Target, a DUF2690 domain-containing protein from Streptomyces: MRMISTAVATLALAASSLIPATHTTAPHTSAKAPLPTCKGLTCNGLTPEEGGCADNADTLDSRTLGSARVELRYKAACRAAWVRVHGPVGTVGTVANTANPQNTYETRIDRGSDAHSRMVNDMDLKAAACMTVPGAGTVCTDWK

Starting design, a 64-residue minibinder: MTKEEAKELAKKMTKSELMRALPRLALKISFMELNSKKGELKKQIKEVKETFEAFDKAVNKKPN

Computed backbone of the complex, before any changes:
Amino acid sequence: MRMISTAVATLALAASSLIPATHTTAPHTSAKAPLPTCKGLTCNGLTPEEGGCADNADTLDSRTLGSARVELRYKAACRAAWVRVHGPVGTVGTVANTANPQNTYETRIDRGSDAHSRMVNDMDLKAAACMTVPGAGTVCTDWK
Amino acid sequence: MTKEEAKELAKKMTKSELMRALPRLALKISFMELNSKKGELKKQIKEVKETFEAFDKAVNKKPN
């Protein structure tokens, strides 16, 4: 067992990751949809934007609760899924896949009317999402 | 978990913790339903799901 050599990974990542990804979104450039930078397993834990998966994503399933909505989002080029929620501040969404061990992420609407999560691997797997809305309750999509 | 146990747990959790826990628990129950192939396990999962729904209603005060 390599202690994986956290030293090796740390050195490589430290040099390249000292600046938050938010500093790489240059204003005033002509934006093009980023190409995917991850696929399946390598998308776990990235935002859809970090993985180049956000543009033209699909909604595999959705549910409503009052005026709130939860969407199971998916990008085929990334083989990855995430949850998007629409609703009042305080609404929480969670996405998970059928991997073992399971991958799962959450999001919360902290301001405005929507939010989305980091991605889970959906290559040869299923995913589902659930949402809890303050004062209204909890609803889940199917596994897709 | 019994209703009494659920009430005691709810008293110990902050609202933020409850709002984070509810969709996670719902998703775990849904995953158990997806993977159940045996009738007895499906029955037990249905009972857990019904308990969750009562808890969710109590925490969020859903209108009837």

The site lay mostly on the target's strands, running from V92, T132 and P134 across T94, A96 and C130 to T98 and W143, with the charged E106 and R108 to one side. The binder laid its second helix along this surface, from M19 to L34, while F52, D56 and N60 of its third helix reached the target around T138. Nothing was assayed; all structures and effects on binding were predicted by a model. Each trial was compared with the template, the best design up to that point. Substitutions always refer to the binder.

Trial 1 was P23F+L27D, both in the second helix. P23 had rested on the target's V92, C130, M131 and T132, and L27 on T94, V95, A96, C130 and W143. The pair yielded a binder predicted to grip the target far less firmly than the template. The model could not place it reliably. A bulky ring in a snug spot and a carboxylate on an uncharged surface were both plausible causes.

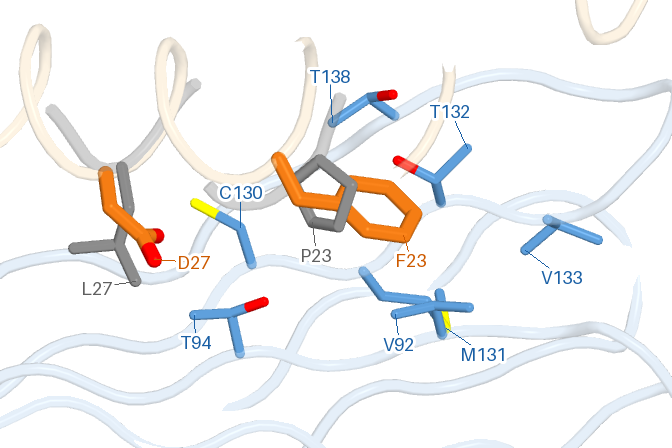
P23F+L27D laid onto the template's pose near the target's V92, T94, C130 and T132, with old side chains gray, new ones orange and target residues blue. Only one of the repeated predictions is pictured each time, with dashes for its possible hydrogen bonds; the text goes by what most predictions agree on, which may be fewer bonds.

Trial 2 was K62S, at a loop residue near the C-terminus that had no lasting contact with the target. It hardly moved predicted binding. S62 also stayed free of the target, so the lysine's length and charge probably mattered little. The starting design remained the template.

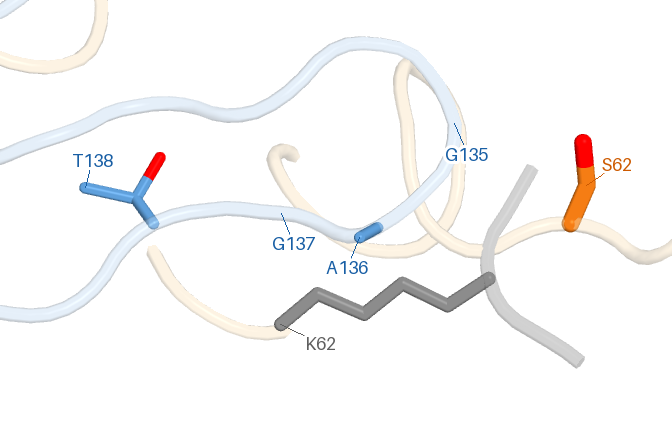
K62S with the target's G135, A136, G137 and T138.

Trial 3 was L27I+F31Y. L27 had covered the target patch around A96 and C130, and F31 had leaned on T98 and W143. In a word, the prediction was neutral. I27 kept the leucine's partners and added A128 and A129, while Y31 reached P101 and hydrogen-bonded to the backbone of T98. Both side chains retained their general character, which may explain the tolerance, but the extra contacts brought no gain and the pair was not kept.

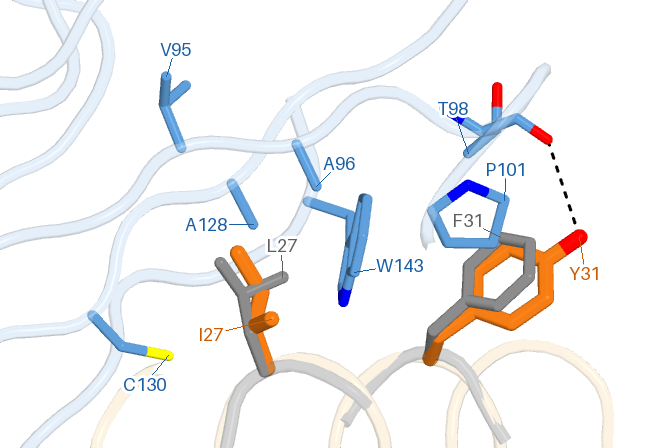
L27I+F31Y among the target's A96, T98, P101, C130 and W143.

Trial 4 was V59L, in the third helix, where the valine had made no consistent contact with the target. The predicted effect on binding was favorable. L59 only grazed the target's T132, but elsewhere M19 traded V133 for V92 and P23 gained T94, while S30 lost its backbone hydrogen bond to W143 and D56 left G137. The longer side chain may have adjusted how the helices sat, though the contacts gave no firm explanation. This variant became the template.

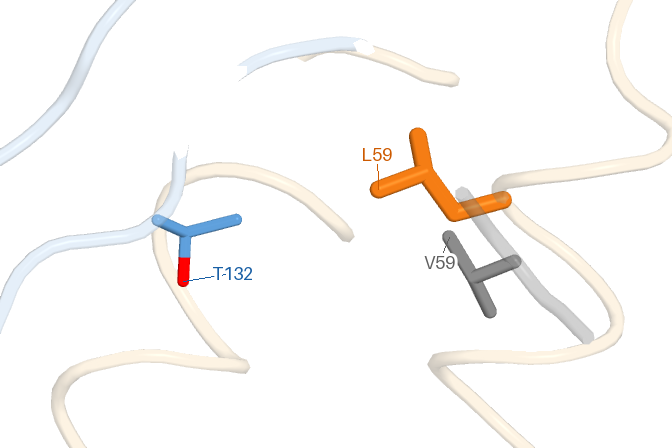
V59L beside the target's T132.

Trial 5 was P23G+R24D. P23 had fitted against the target's V92, T94 and C130 through T132, and R24, in this template, hydrogen-bonded to T104. Relative to the template, the variant was expected to bind far worse. No dependable binding mode emerged. Glycine removed the ring's contact surface and likely loosened the helix, while aspartate put a negative charge in the neighborhood of the target's E106. Either could have been responsible.

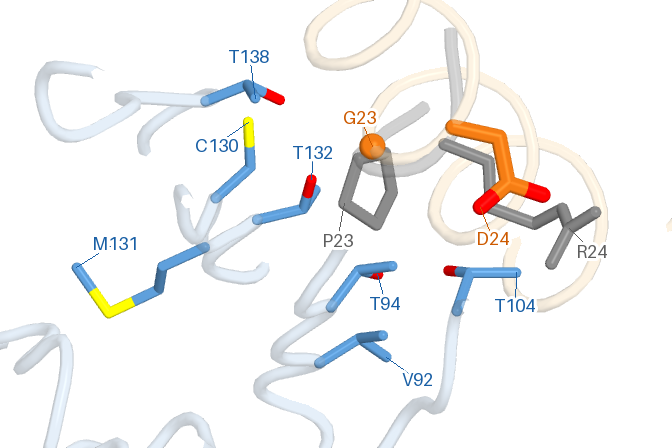
P23G+R24D with the target's V92, T94, T104, C130 and T132.

Trial 6 was L22H+L27E. L22 had lain against the target's T132, and L27 across the patch from T94 to W143. The resulting binder was predicted to hold the target much less firmly. Its position on the target was uncertain. As in trial 1, an acid at position 27 would have had to shed water with no compensating charge, although the more polar histidine may also have contributed.

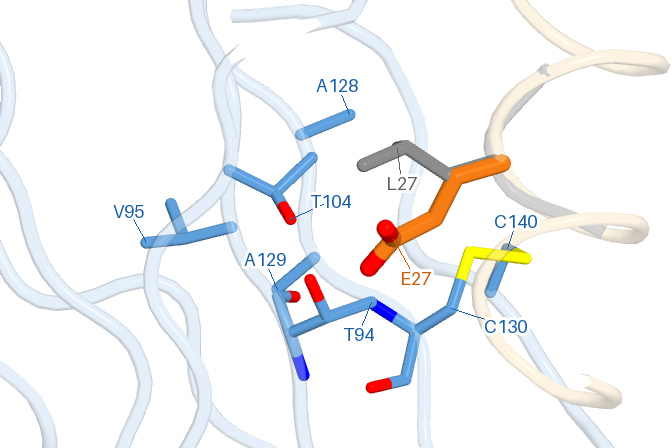
L27E laid onto the template's pose near the target's T94, V95, A128 and C130.

Trial 7 was S30D alone, replacing a serine in the second helix that hydrogen-bonded to the target's W143. It severely impaired predicted binding, and the model settled on no trustworthy complex. The loss could be assigned to this one position. A small neutral hydroxyl apparently suited the space beside the tryptophan, where a larger, strongly hydrated carboxylate did not.

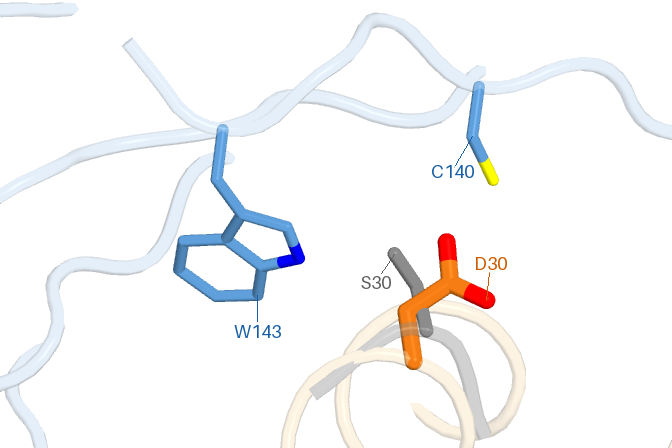
S30D beside the target's C140 and W143.

Trial 8 was L27I by itself, at the leucine touching the target's T94, V95, A96, C130 and W143. The computed verdict was much worse. No convincing placement was found. Isoleucine branches closer to the backbone than leucine and may have fitted less easily. Since it had been tolerated in trial 3, with F31Y and before V59L, its cost seemed to depend on the surrounding sequence.

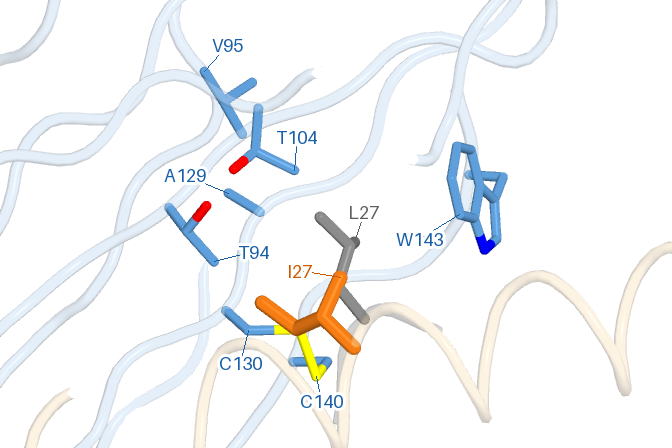
L27I laid onto the template's pose near the target's T94, V95, C130 and W143.

Trial 9 was F31M+L34E, toward the end of the second helix. F31 had contacted the target's T98, P101 and W143, and L34 had also rested on W143. The effect on modelled binding was strongly detrimental. M31 kept T98 and W143 but missed P101, while E34 stayed against W143 and formed a salt bridge with K126. An exposed ion pair probably could not repay the loss of aromatic and aliphatic cover around the tryptophan.

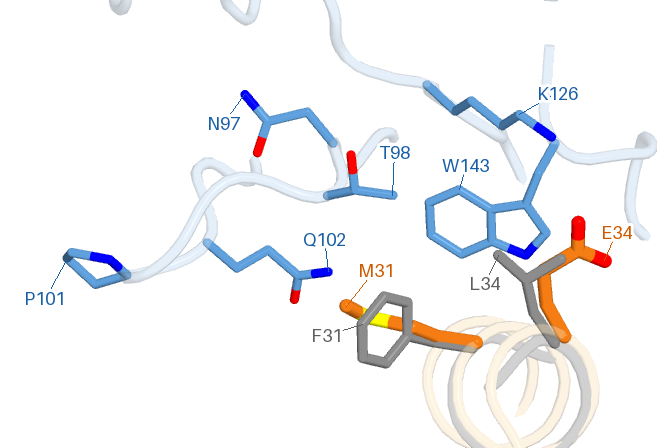
F31M+L34E with the target's T98, P101, K126 and W143.

Trial 10 was M19R+R20D, at the other end of the same helix. M19 had nestled among the target's V92, T132 and P134, and R20 had formed a salt bridge with E106. Against the template, the prediction was far weaker binding. R19 retained only P134, and D20 paired with R108 in place of E106. The new salt bridge evidently did not make up for the lost one together with the methionine's nonpolar contacts.

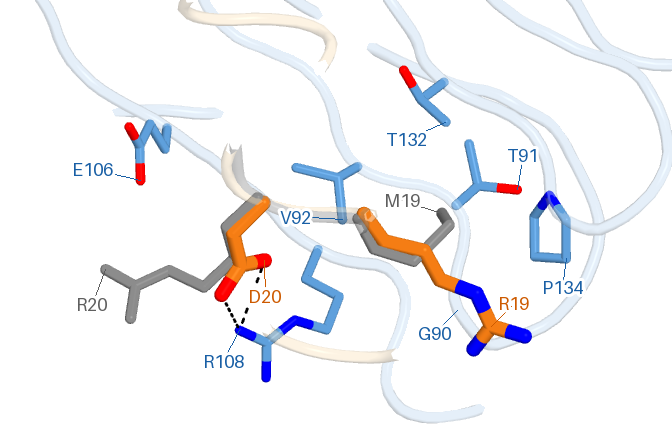
M19R+R20D with the target's V92, E106, R108, T132 and P134.

Trial 11 was F31E, removing the ring that lay against the target's T98, P101 and W143. It yielded a binder with a weaker predicted grip. E31 still touched W143 and hydrogen-bonded to Q102, but lost T98 and P101. This single substitution suggested that a broad nonpolar face was worth more here than an added hydrogen bond.

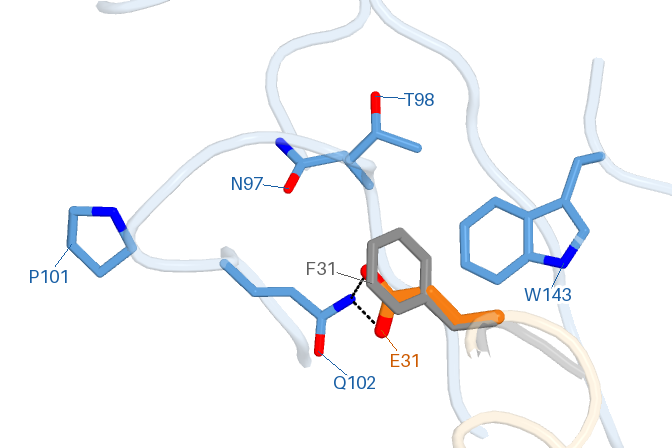
F31E with the target's T98, P101, Q102 and W143.

Trial 12 was S16K+L41A. S16, early in the second helix, had just brushed the target's R108, and the loop residue L41 had no regular target partner. The pair improved predicted binding. K16 sat close to R108, a meeting of like charges that would ordinarily be unfavorable, and A41 stayed off the target. The contacts did not explain the gain, and neither substitution could be credited alone. Both were carried into the new template.

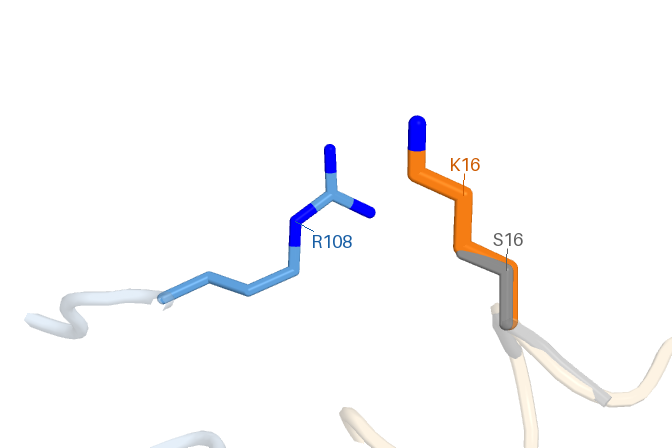
S16K near the target's R108.

Trial 13 was M19I+L27V. M19 had touched the target's V92, T132 and P134, and L27 had spanned the patch from T94 to W143. Summed up briefly, the prediction was far worse. I19 lost V92, V27 lost T94 and V95, and F31 slipped off P101. Both replacements were hydrophobic but shorter and beta-branched, so reach and shape seemed to matter at one or both positions.

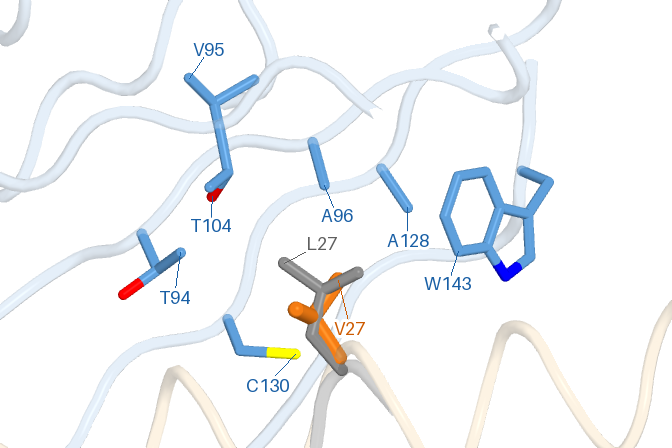
L27V with the target's T94, V95, A96, C130 and W143.

Trial 14 was R20P+A26N. R20 had been paired with the target's E106, and A26 had sat against C130. The predicted effect on binding was detrimental. P20 made only glancing contact with V92 and E106, and N26 lay against T138 and C140 instead of C130. The missing salt bridge, another proline in the helix, or a larger polar group in the alanine's place could each have contributed.

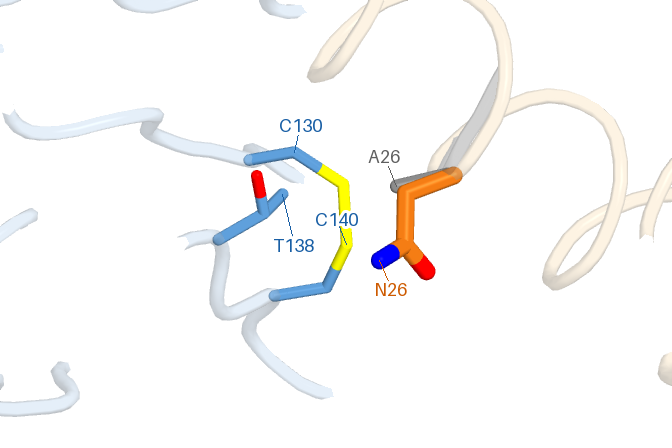
A26N with the target's C130, T138 and C140.

Trial 15 was R20M+P23H, replacing the partner of the target's E106 and the proline seated among V92, T94 and C130 through T132. The variant was expected to bind worse than the template. M20 turned to V92, while H23 kept the proline's partners, added G93 and hydrogen-bonded to T94 and T132. However, M19 lost V92, L22 lost T132 and A26 left C130. The larger ring may have displaced its neighbors, and the salt bridge was gone as well.

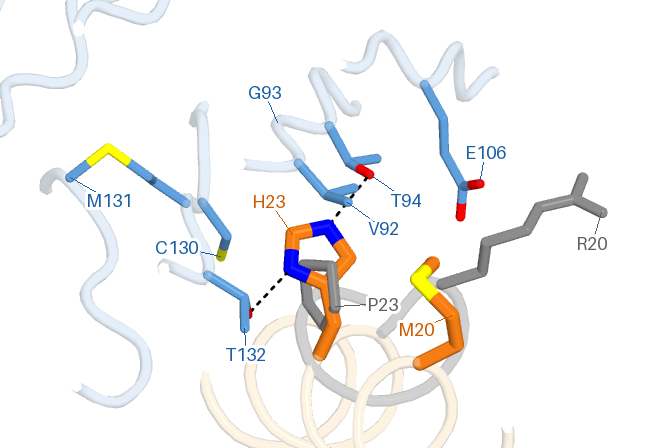
R20M+P23H with the target's V92, T94, E106, C130 and T132.

Trial 16 was L27I+L34Y. L27 had occupied the target patch around A96 and C130, and L34 had leaned on W143. This binder was predicted to grip less firmly than the template. I27 kept the leucine's contacts and added A129, and Y34 reached T98 as well as W143. The contacts offered no clear reason for the decline, though trial 8 had already cast doubt on isoleucine here.

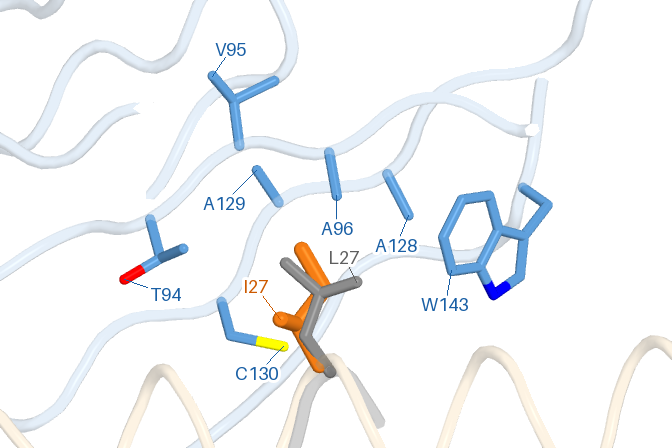
L27I with the target's T94, V95, A96, A129, C130 and W143.

Trial 17 was R20Q+L34Y, at the arginine bridged to the target's E106 and the leucine beside W143. It greatly impaired modelled binding. Q20 only skimmed V92, E106 and R108, while Y34 again touched T98 and W143. Glutamine could not supply the positive charge, a likely cost, but the tyrosine was never tried alone and may have shared the blame.

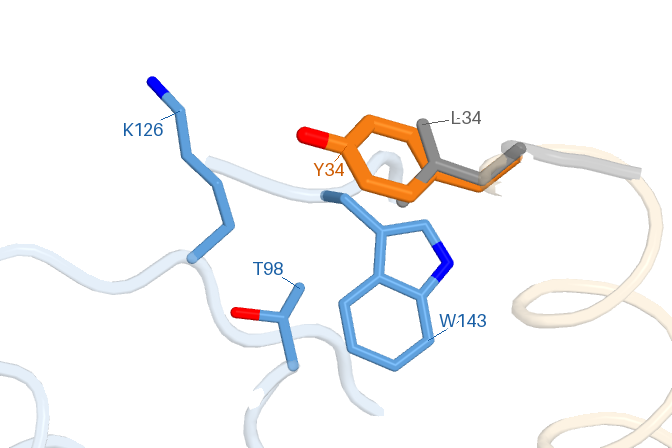
L34Y with the target's T98, K126 and W143.

Trial 18 was S36D+A41Y, both in the loop after the second helix, where neither residue had held a contact with the target. In a word, the prediction was better. D36 and Y41 also stayed clear of the target, so the contacts did not account for it. An effect on the loop's shape or the binder's own stability was possible. Both substitutions were kept.

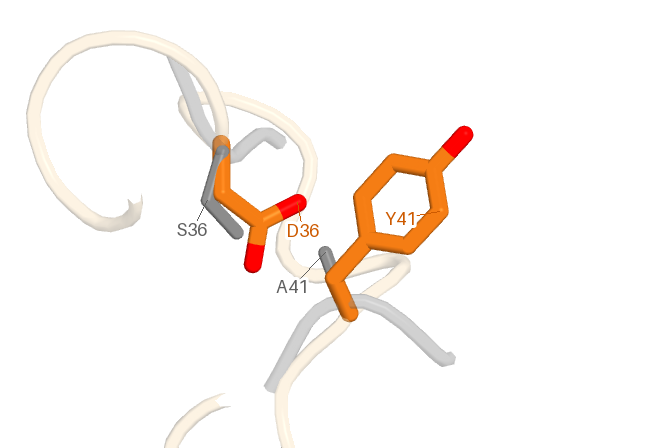
S36D+A41Y, with no target residue close enough to be drawn.

That variant was the best overall. It differed from the start by S16K+S36D+L41Y+V59L, was predicted to bind far better, and had a confidently modelled interface.

Final design: MTKEEAKELAKKMTKKELMRALPRLALKISFMELNDKKGEYKKQIKEVKETFEAFDKALNKKPN

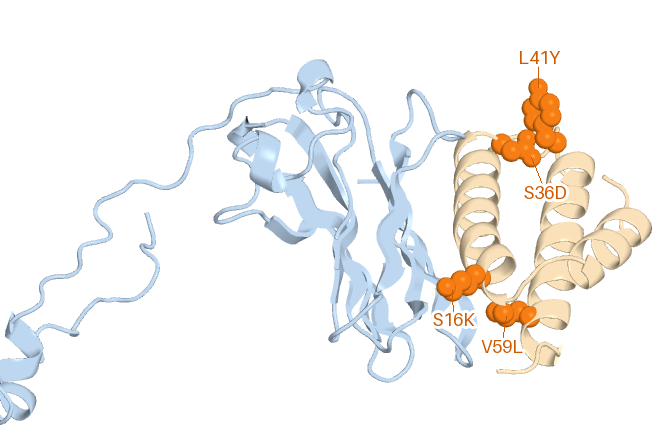
The whole final complex, with the target pale blue, the binder pale orange and side chains that differ from the start as orange spheres.

The predictions favored keeping the second helix's binding face intact. At its center they preferred leucine at 27 on the target's T94, V95, A96, C130 and W143, with compact P23 and A26 against the neighboring strand surface. At one end they favored a long nonpolar M19 over V92, T132 and P134, L22 on T132, and a positive R20 for E106, with R24 hydrogen-bonding to T104. Around the target's W143 they favored a small neutral S30, an aromatic residue at 31 and aliphatic L34. The evidence was most direct at 27, 30 and 31, since the other preferences came from paired substitutions.

The predictions argued against acids along this face, beta-branching at 27 in most settings, resizing P23 and giving up R20. Added hydrogen bonds and salt bridges did not rescue variants that lost the original fit. The predicted gains came from the rim and from positions off the interface, for reasons the contacts left largely unexplained.